The target is a ubiquitin-like domain-containing protein from Triticinae.

Target sequence: MRIFVEHLTGLTVTFRVYGDYTIFGVKEKVSDELSVCTSQQRLIFKGNQLEDGRTLDDYNVQNDSTLTLVLRLRACQ

Starting nanobody, numbered sequentially along its chain: QVQLQESGGGLVQAGGSLRLSCAASGNIFSLLIMGWYRQAPGKEREFVAAIDVLGNTDYADSVKGRFTISRDNAKNTVYLQMNSLKPEDTAVYYCASTNQRYWGQGTQVTVSS

Computed backbone of the complex, before any changes:
């Protein structure tokens, strides 16, 4: 399926994923595309901060869903 | 691909100031957080400062109050203003993405006493 990840600046990136992808796996894809480390990322969907060990299916993320990306300036691990 | 190029290094007396620039090119609109790092001879590379696209900043304790990171998104350029320089600040300074995938070639800063 196709999902969008949108930063608060309006910058949006697109990923092809499966529902069984972990949230951490999505954050790794974001890291590759936007040059931020996974520990700097929060992903929000329908008001929920998505937990790294859960999957997209666990949150009922569907085709053409948009996840909101929030960044924090913590040290990269 | 992103390419980063530092400039503005040089030799300066202790107590002096330098301003470093980092020009970015390529797919630069994906660079949401940029950082400055430095490496002195025989030491590990260390964090200096970071800035996000919204202008929020963070600094290593050793440079707080002396160094200021800024960015001009229209020019795709990040700056490091270095004031009250000390001999301990002598290093090669690198501009980098905070996931450390993209690095510039570095610019030498030498602070003499």
């Amino acid at each position: 399926m196709r999902i969008f990840v949108e930063h608060l600046t309006g910058l949006t990136v697109t990923f092809r994923v499966y529902g069984d992808y972990t949230i951490f796996g999505v954050k790794e894809k974001v890291s590759d595309e936007l040059s931020v480390c996974t520990s700097q990322q929060r992903l929000i969907f329908k008001g929920n901060q998505l937990e790294d060990g859960r999957t997209l299916d666990d949150y009922n993320v569907q085709n053409d869903s948009t996840l909101t990306l929030v960044l924090r300036l913590r040290a990269c691990q | 691909q992103v390419q980063l190029q530092e400039s503005g290094g040089g030799l300066v007396q202790a107590g002096g100031s330098l301003r470093l620039s980092c020009a970015a090119s390529g797919n630069i609109f994906s660079l949401l957080i940029m950082g400055w790092y430095r490496q002195a001879p025989g030491k590990e590379r260390e964090f200096v400062a970071a800035i996000d696209v919204l202008g929020n900043t963070d600094y290593a304790d050793s440079v707080k109050g002396r160094f200021t990171i800024s960015r001009d998104n229209a020019k795709n350029t990040v700056y490091l203003q270095m004031n009250s320089l000390k001999p301990e600040d002598t290093a090669v300074y690198y501009c980098a993405s905070t996931n450390q995938r993209y690095w510039g070639q570095g610019t030498q800063v030498t602070v003499s006493s």

All structures and binding effects described here are predicted by computation, and none is measured.

## Trial 1

What does L32M+I33L+N56F+T98R do to the starting design, the first template? In the binder's CDR1, L32 packs against target H7, L11, L34 and L71, and I33 against target V36, L71 and L73. N56 in CDR2 grazes target L73, and T98 in CDR3 hydrogen-bonds to target Q40.

Result: Predicted binding is greatly reduced, and no reliable pose emerges. Both hydrophobic and polar contacts are altered, so no single swap can be blamed.

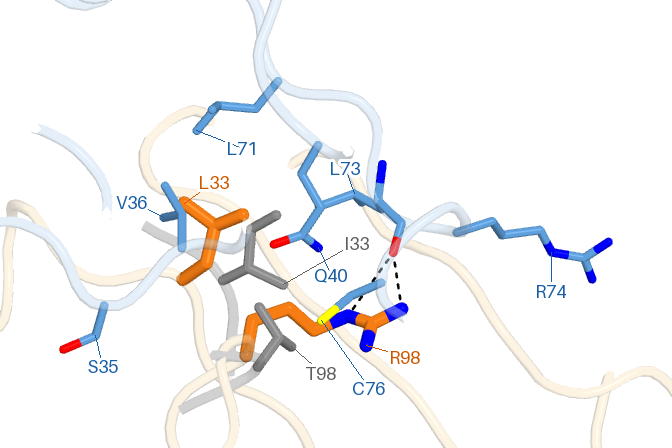
I33L and T98R near target V36, Q40, L71 and L73, with old side chains gray, new ones orange and target residues blue. Dashes in these pictures mark polar contacts in a single prediction; the discussion ignores those that don't recur across predictions.

## Trial 2

How does S30Y fare? Binder S30, in CDR1, hydrogen-bonds to the backbone of target E33 and rests against target L34.

Result: The calculation favors it, and Y30 joins the template. The hydrogen bond goes while the L34 contact stays. The ring probably covers that leucine better than a small serine can.

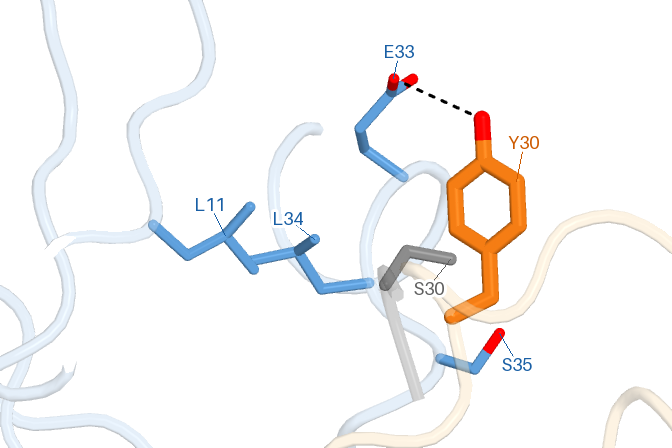
S30Y beside target E33 and L34.

## Trial 3

What follows from Y30G, which removes the binder side chain lying against target L34?

Result: Predicted binding is reduced. G30 only brushes target L11, L34 and S35, suggesting that packing here needs a side chain. Glycine may also loosen the loop.

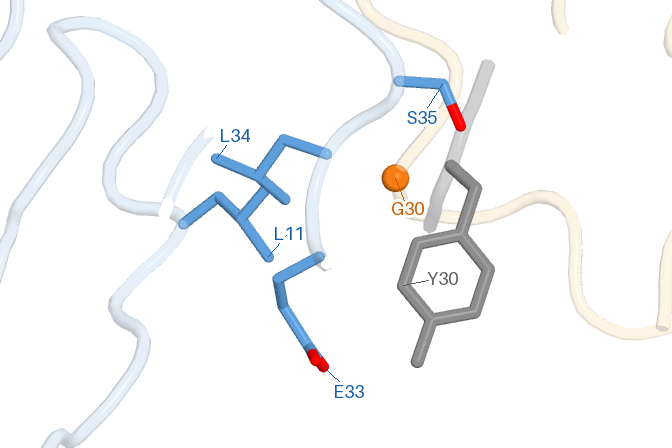
Y30G near target L11, L34 and S35.

## Trial 4

What is the effect of I33V? Binder I33 sits against the hydrophobic group of target V36, L71 and L73.

Result: The swap is strongly disfavored by the calculation, which cannot place the binder with confidence. Valine keeps isoleucine's branching but is one carbon shorter, so it may leave this patch underfilled.

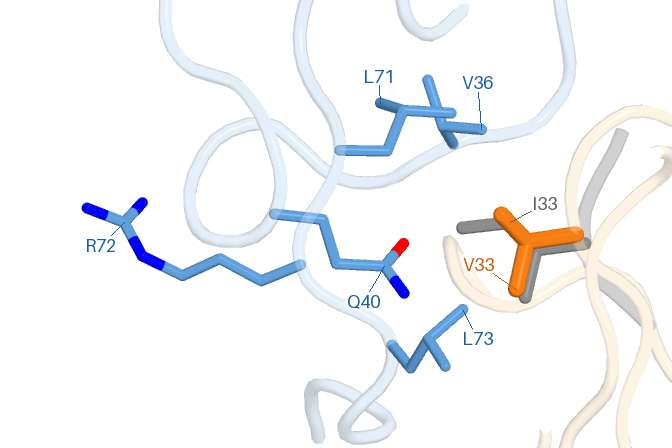
I33V facing target V36, L71 and L73.

## Trial 5

How does I33L+L54D+T98I+N99M compare with the template? Binder I33 contacts target V36, L71 and L73, L54 in CDR2 touches target T9, and T98 bonds to target Q40. N99 in CDR3 hydrogen-bonds to target S31, pairs backbone to backbone with S35, and packs along S35, V36 and C37.

Result: Predicted binding falls sharply, leaving no dependable pose. Losing polar side chains in CDR3 could be responsible, but so could either of the other swaps.

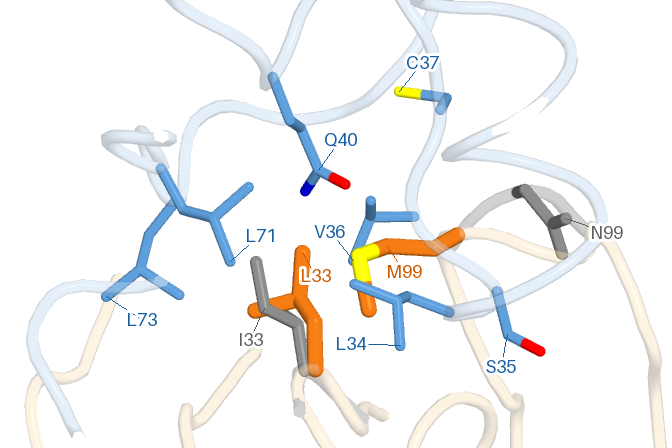
N99M and I33L near target S35, V36, C37 and L71, with the variant laid onto the template's pose.

## Trial 6

What happens with S97A? Binder S97, in CDR3, makes only glancing contact with target S35.

Result: The calculation disfavors it, and the pose becomes uncertain. So faint a contact does not explain the loss, though the serine hydroxyl might help shape the loop.

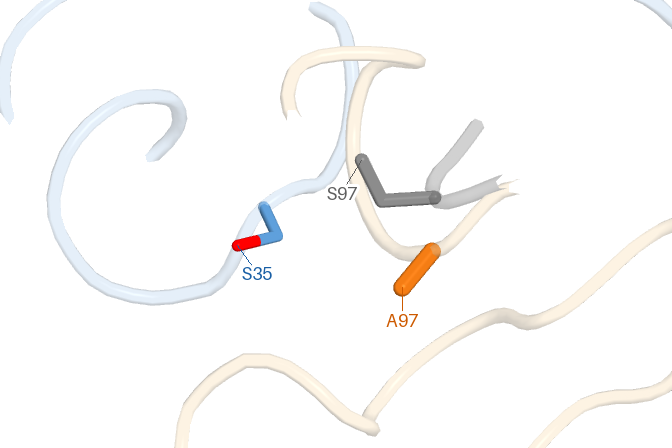
S97A near target S35, with the variant laid onto the template's pose.

## Trial 7

What does I33L do alone, at the binder position touching target V36, L71 and L73?

Result: Predicted binding is reduced, with no trustworthy pose. Leucine has the same size as isoleucine but branches farther from the backbone, so shape seems to matter as well as hydrophobicity.

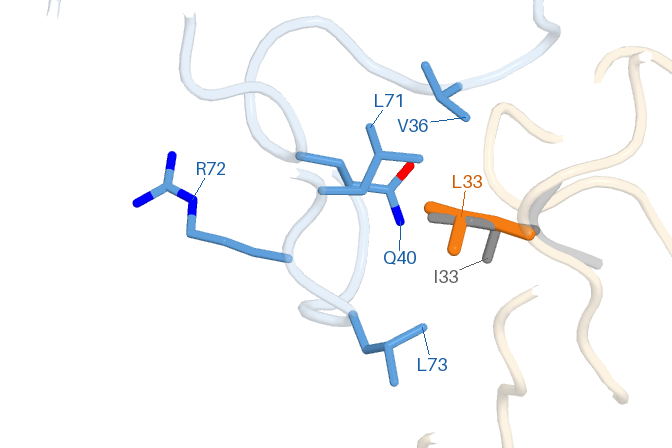
I33L beside target V36, L71 and L73.

## Trial 8

What comes of Y30R+T98L+N99Y+Y102K? Binder Y30 packs against target L34, T98 bonds to target Q40, and N99 bonds to target S31 and S35 while lying along V36 and C37. Y102, in CDR3, touches target S35.

Result: This set is heavily disfavored by the calculation and yields no convincing pose. Bulkier residues at 98 and 99 may crowd the target's S35–C37 loop, although the swaps cannot be judged separately.

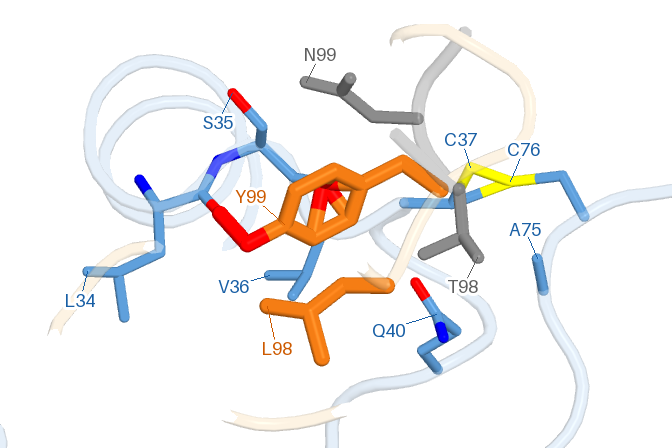
N99Y and T98L near target S35, V36, C37 and Q40.

## Trial 9

How does the template respond to F29R+Y30R+L31T+T98S? In CDR1, binder F29 packs against target L11 and Y30 against target L34, while L31 has no steady contact. Binder T98 bonds to target Q40.

Result: Predicted binding is greatly improved, and all four swaps enter the template. R29 still touches target L11, adds packing with E33 and L34, and forms a salt bridge with E33. R30 bonds to the E33 backbone and lies against L34 and S35. T31 makes no lasting contact. S98 keeps the Q40 bond and adds one to the target's S35 backbone.

Arginine plausibly suits this acidic helix end because its long stem can cover leucines while its charged tip reaches polar partners. Still, no swap is isolated, so the credit belongs to the set.

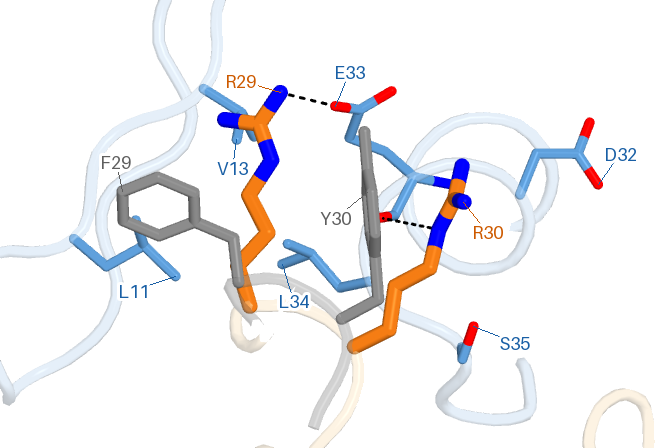
Y30R and F29R near target L11, E33, L34 and S35.

## Trial 10

What does N99T change? Binder N99 bonds to the backbone of target S31, pairs with the S35 backbone, and packs along S35, V36 and C37.

Result: Predicted binding is essentially unchanged, and the template keeps N99. T99 retains the packing and a hydrogen bond to S35 but loses the S31 bond. Binder L54 gains contact with target L8, while Y102 leaves target S35. Another small polar residue appears to serve about equally well.

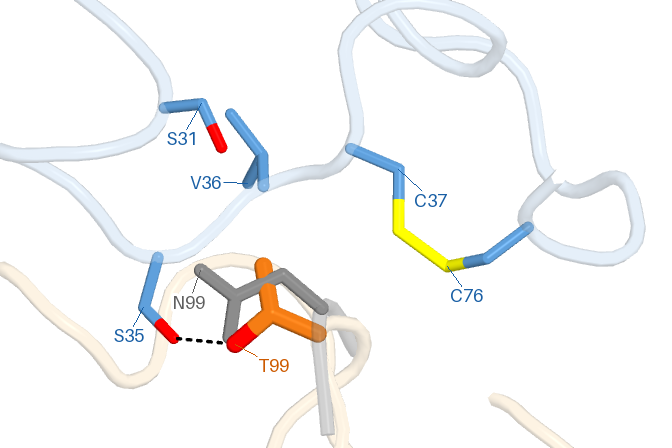
N99T beside target S31, S35, V36 and C37.

## Trial 11

Where does R29F+T31L+N99I+R101M lead? Binder R29 touches target L11 and L34 and pairs with the charge of E33, while T31 has no stable partner. N99 bonds to target S31 and S35, and R101 in CDR3 forms a salt bridge with target D32.

Result: The calculation strongly disfavors the combination and settles on no clear pose. Removing the positive partners of D32 and E33 is a plausible cause, but the swaps at 31 and 99 may contribute.

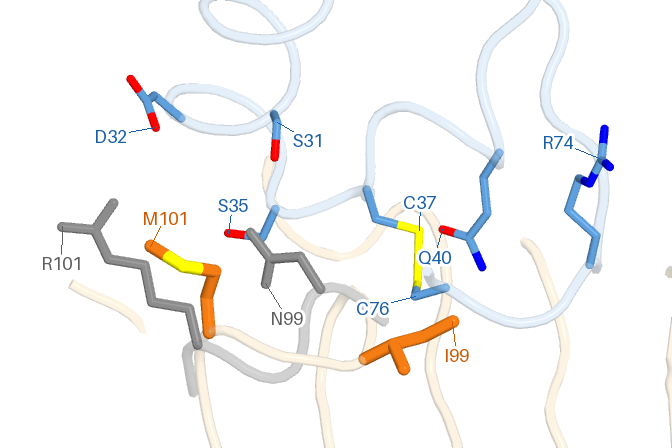
N99I and R101M near target S31, D32 and S35, with the variant laid onto the template's pose.

## Trial 12

How does L32Y perform? Binder L32 now nestles among target L11, L34 and L71.

Result: Predicted binding is reduced. Y32 keeps L11 and L71, reaches target H7 and hydrogen-bonds to target T9, but loses L34. Binder R30 also leaves L34, while gaining a bond to the target's D32 backbone. The new bonds apparently do not make up for poorer coverage of L34.

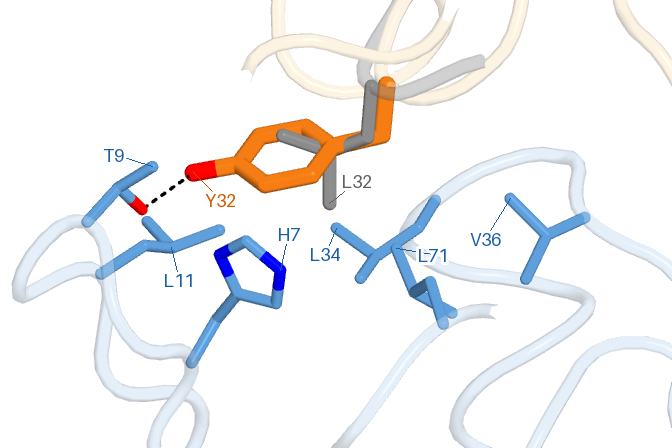
L32Y among target H7, T9, L11, L34 and L71.

## Trial 13

What about S98I? Binder S98 hydrogen-bonds to target Q40 and the backbone of target S35.

Result: A large drop in predicted binding follows, without a reliable pose. Isoleucine adds bulk and has no hydroxyl to offer these polar partners. This fits the poor showing of the earlier sets carrying arginine, isoleucine or leucine here.

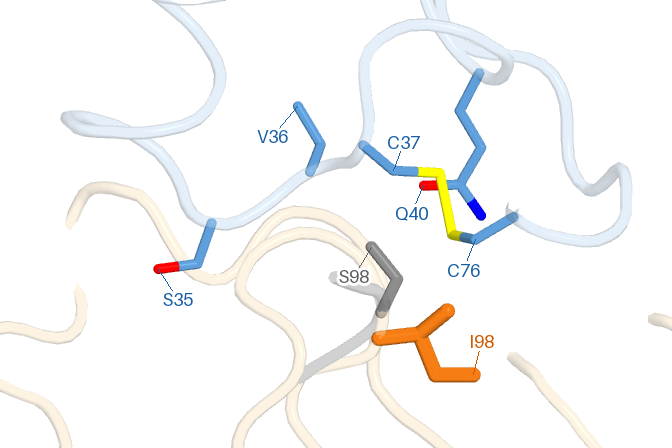
S98I near target S35 and Q40, with the variant laid onto the template's pose.

## Trial 14

What does I33L do in the present template, where binder I33 contacts target V36, Q40, L71 and L73?

Result: It is again disfavored by the calculation. This time the binder holds a pose and L33 touches the same residues, so the contacts alone do not explain the loss. Isoleucine's branching may simply fit more snugly.

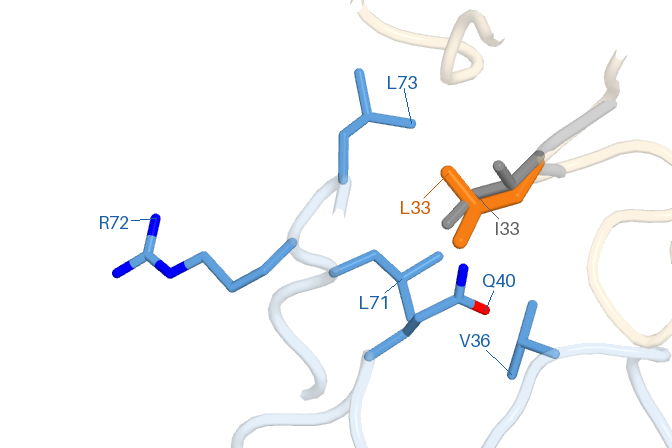
I33L against target V36, Q40, L71 and L73.

## Trial 15

What is the outcome of N99D? Binder N99 bonds to the backbones of target S31 and S35 and packs along S35, V36 and C37.

Result: Predicted binding is improved, and D99 joins the template. It keeps the backbone pairing with S35 and the packing on S35 and V36, but gives up S31 and C37. Binder R101 gains a bond to the target's D32 backbone, and L54 meets target L8. The L8 contact also appeared with N99T without benefit, so a better seating of R101 is the likelier explanation, though an uncertain one.

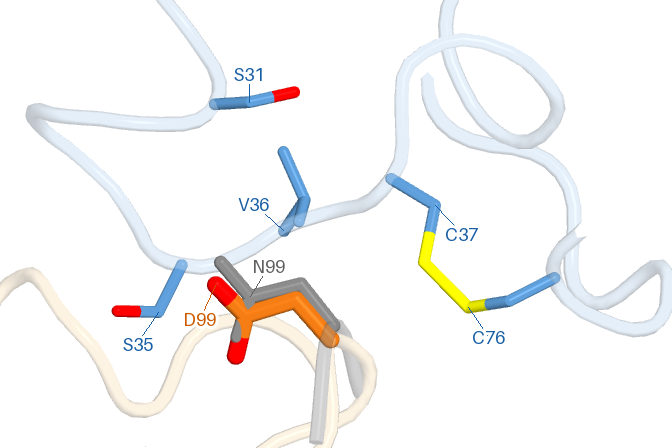
N99D near target S31, S35, V36 and C37.

## Trial 16

How does D99L fare? Binder D99 pairs with the backbone of target S35 and lies against S35 and V36.

Result: Predicted binding is greatly reduced. L99 packs against target S31, S35, V36 and C37, but the backbone pairing is gone. Binder S97 gains a bond to S35, while R101 loses its bond to the D32 backbone and Y102 loses S35. Leucine probably pushes CDR3 out of position despite its wider contact.

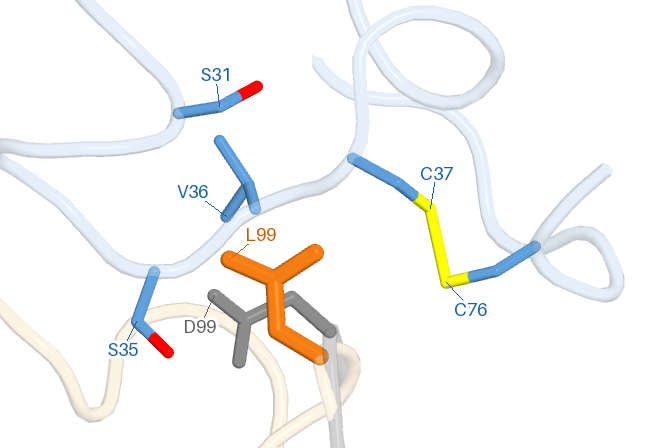
D99L beside target S31, S35, V36 and C37.

## What the predictions favor

The best design comes from trial 15 and differs from the start by F29R+S30R+L31T+T98S+N99D. Its predicted binding is greatly improved, and its interface is modelled with confidence.

Its sequence is: QVQLQESGGGLVQAGGSLRLSCAASGNIRRTLIMGWYRQAPGKEREFVAAIDVLGNTDYADSVKGRFTISRDNAKNTVYLQMNSLKPEDTAVYYCASSDQRYWGQGTQVTVSS

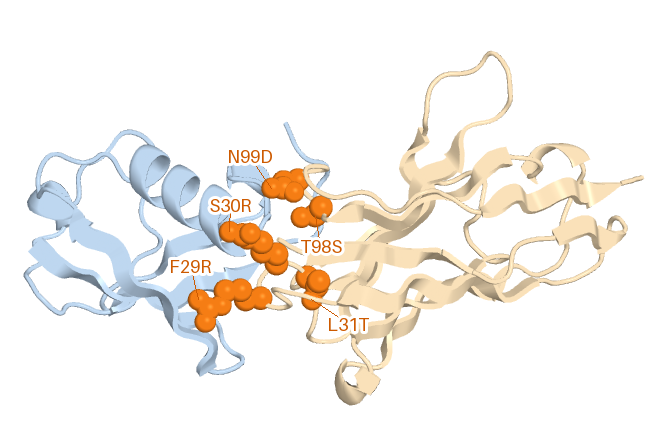
The final complex, with the target pale blue, the binder pale orange and side chains that differ from the start shown as orange spheres.

On the target's hydrophobic surface, the predictions favor closely fitted aliphatic side chains: binder L32 against target L11, L34 and L71, and binder I33 against target V36, L71 and L73. Binder L54 and D58 add contacts at target H7/L8 and L73 respectively, though neither is tested alone.

At the acidic helix end, the favored design offers arginines. Binder R29 and R101 form salt bridges with target E33 and D32, and R30 covers target L34 while bonding to the E33 backbone. Support for these comes from combined swaps.

Along target S35 to Q40, small polar residues are favored. Binder position 98 suits a hydroxyl that can reach Q40, with serine in the best design. At 99, aspartate leads, followed by asparagine and threonine about equally.

The calculation argues against glycine at binder position 30, tyrosine at 32, valine or leucine at 33, alanine at 97 and bulky hydrophobic residues at 98 or 99. Touching more of this target does not improve predicted binding when it costs the packing on L34 or the backbone pairing with S35.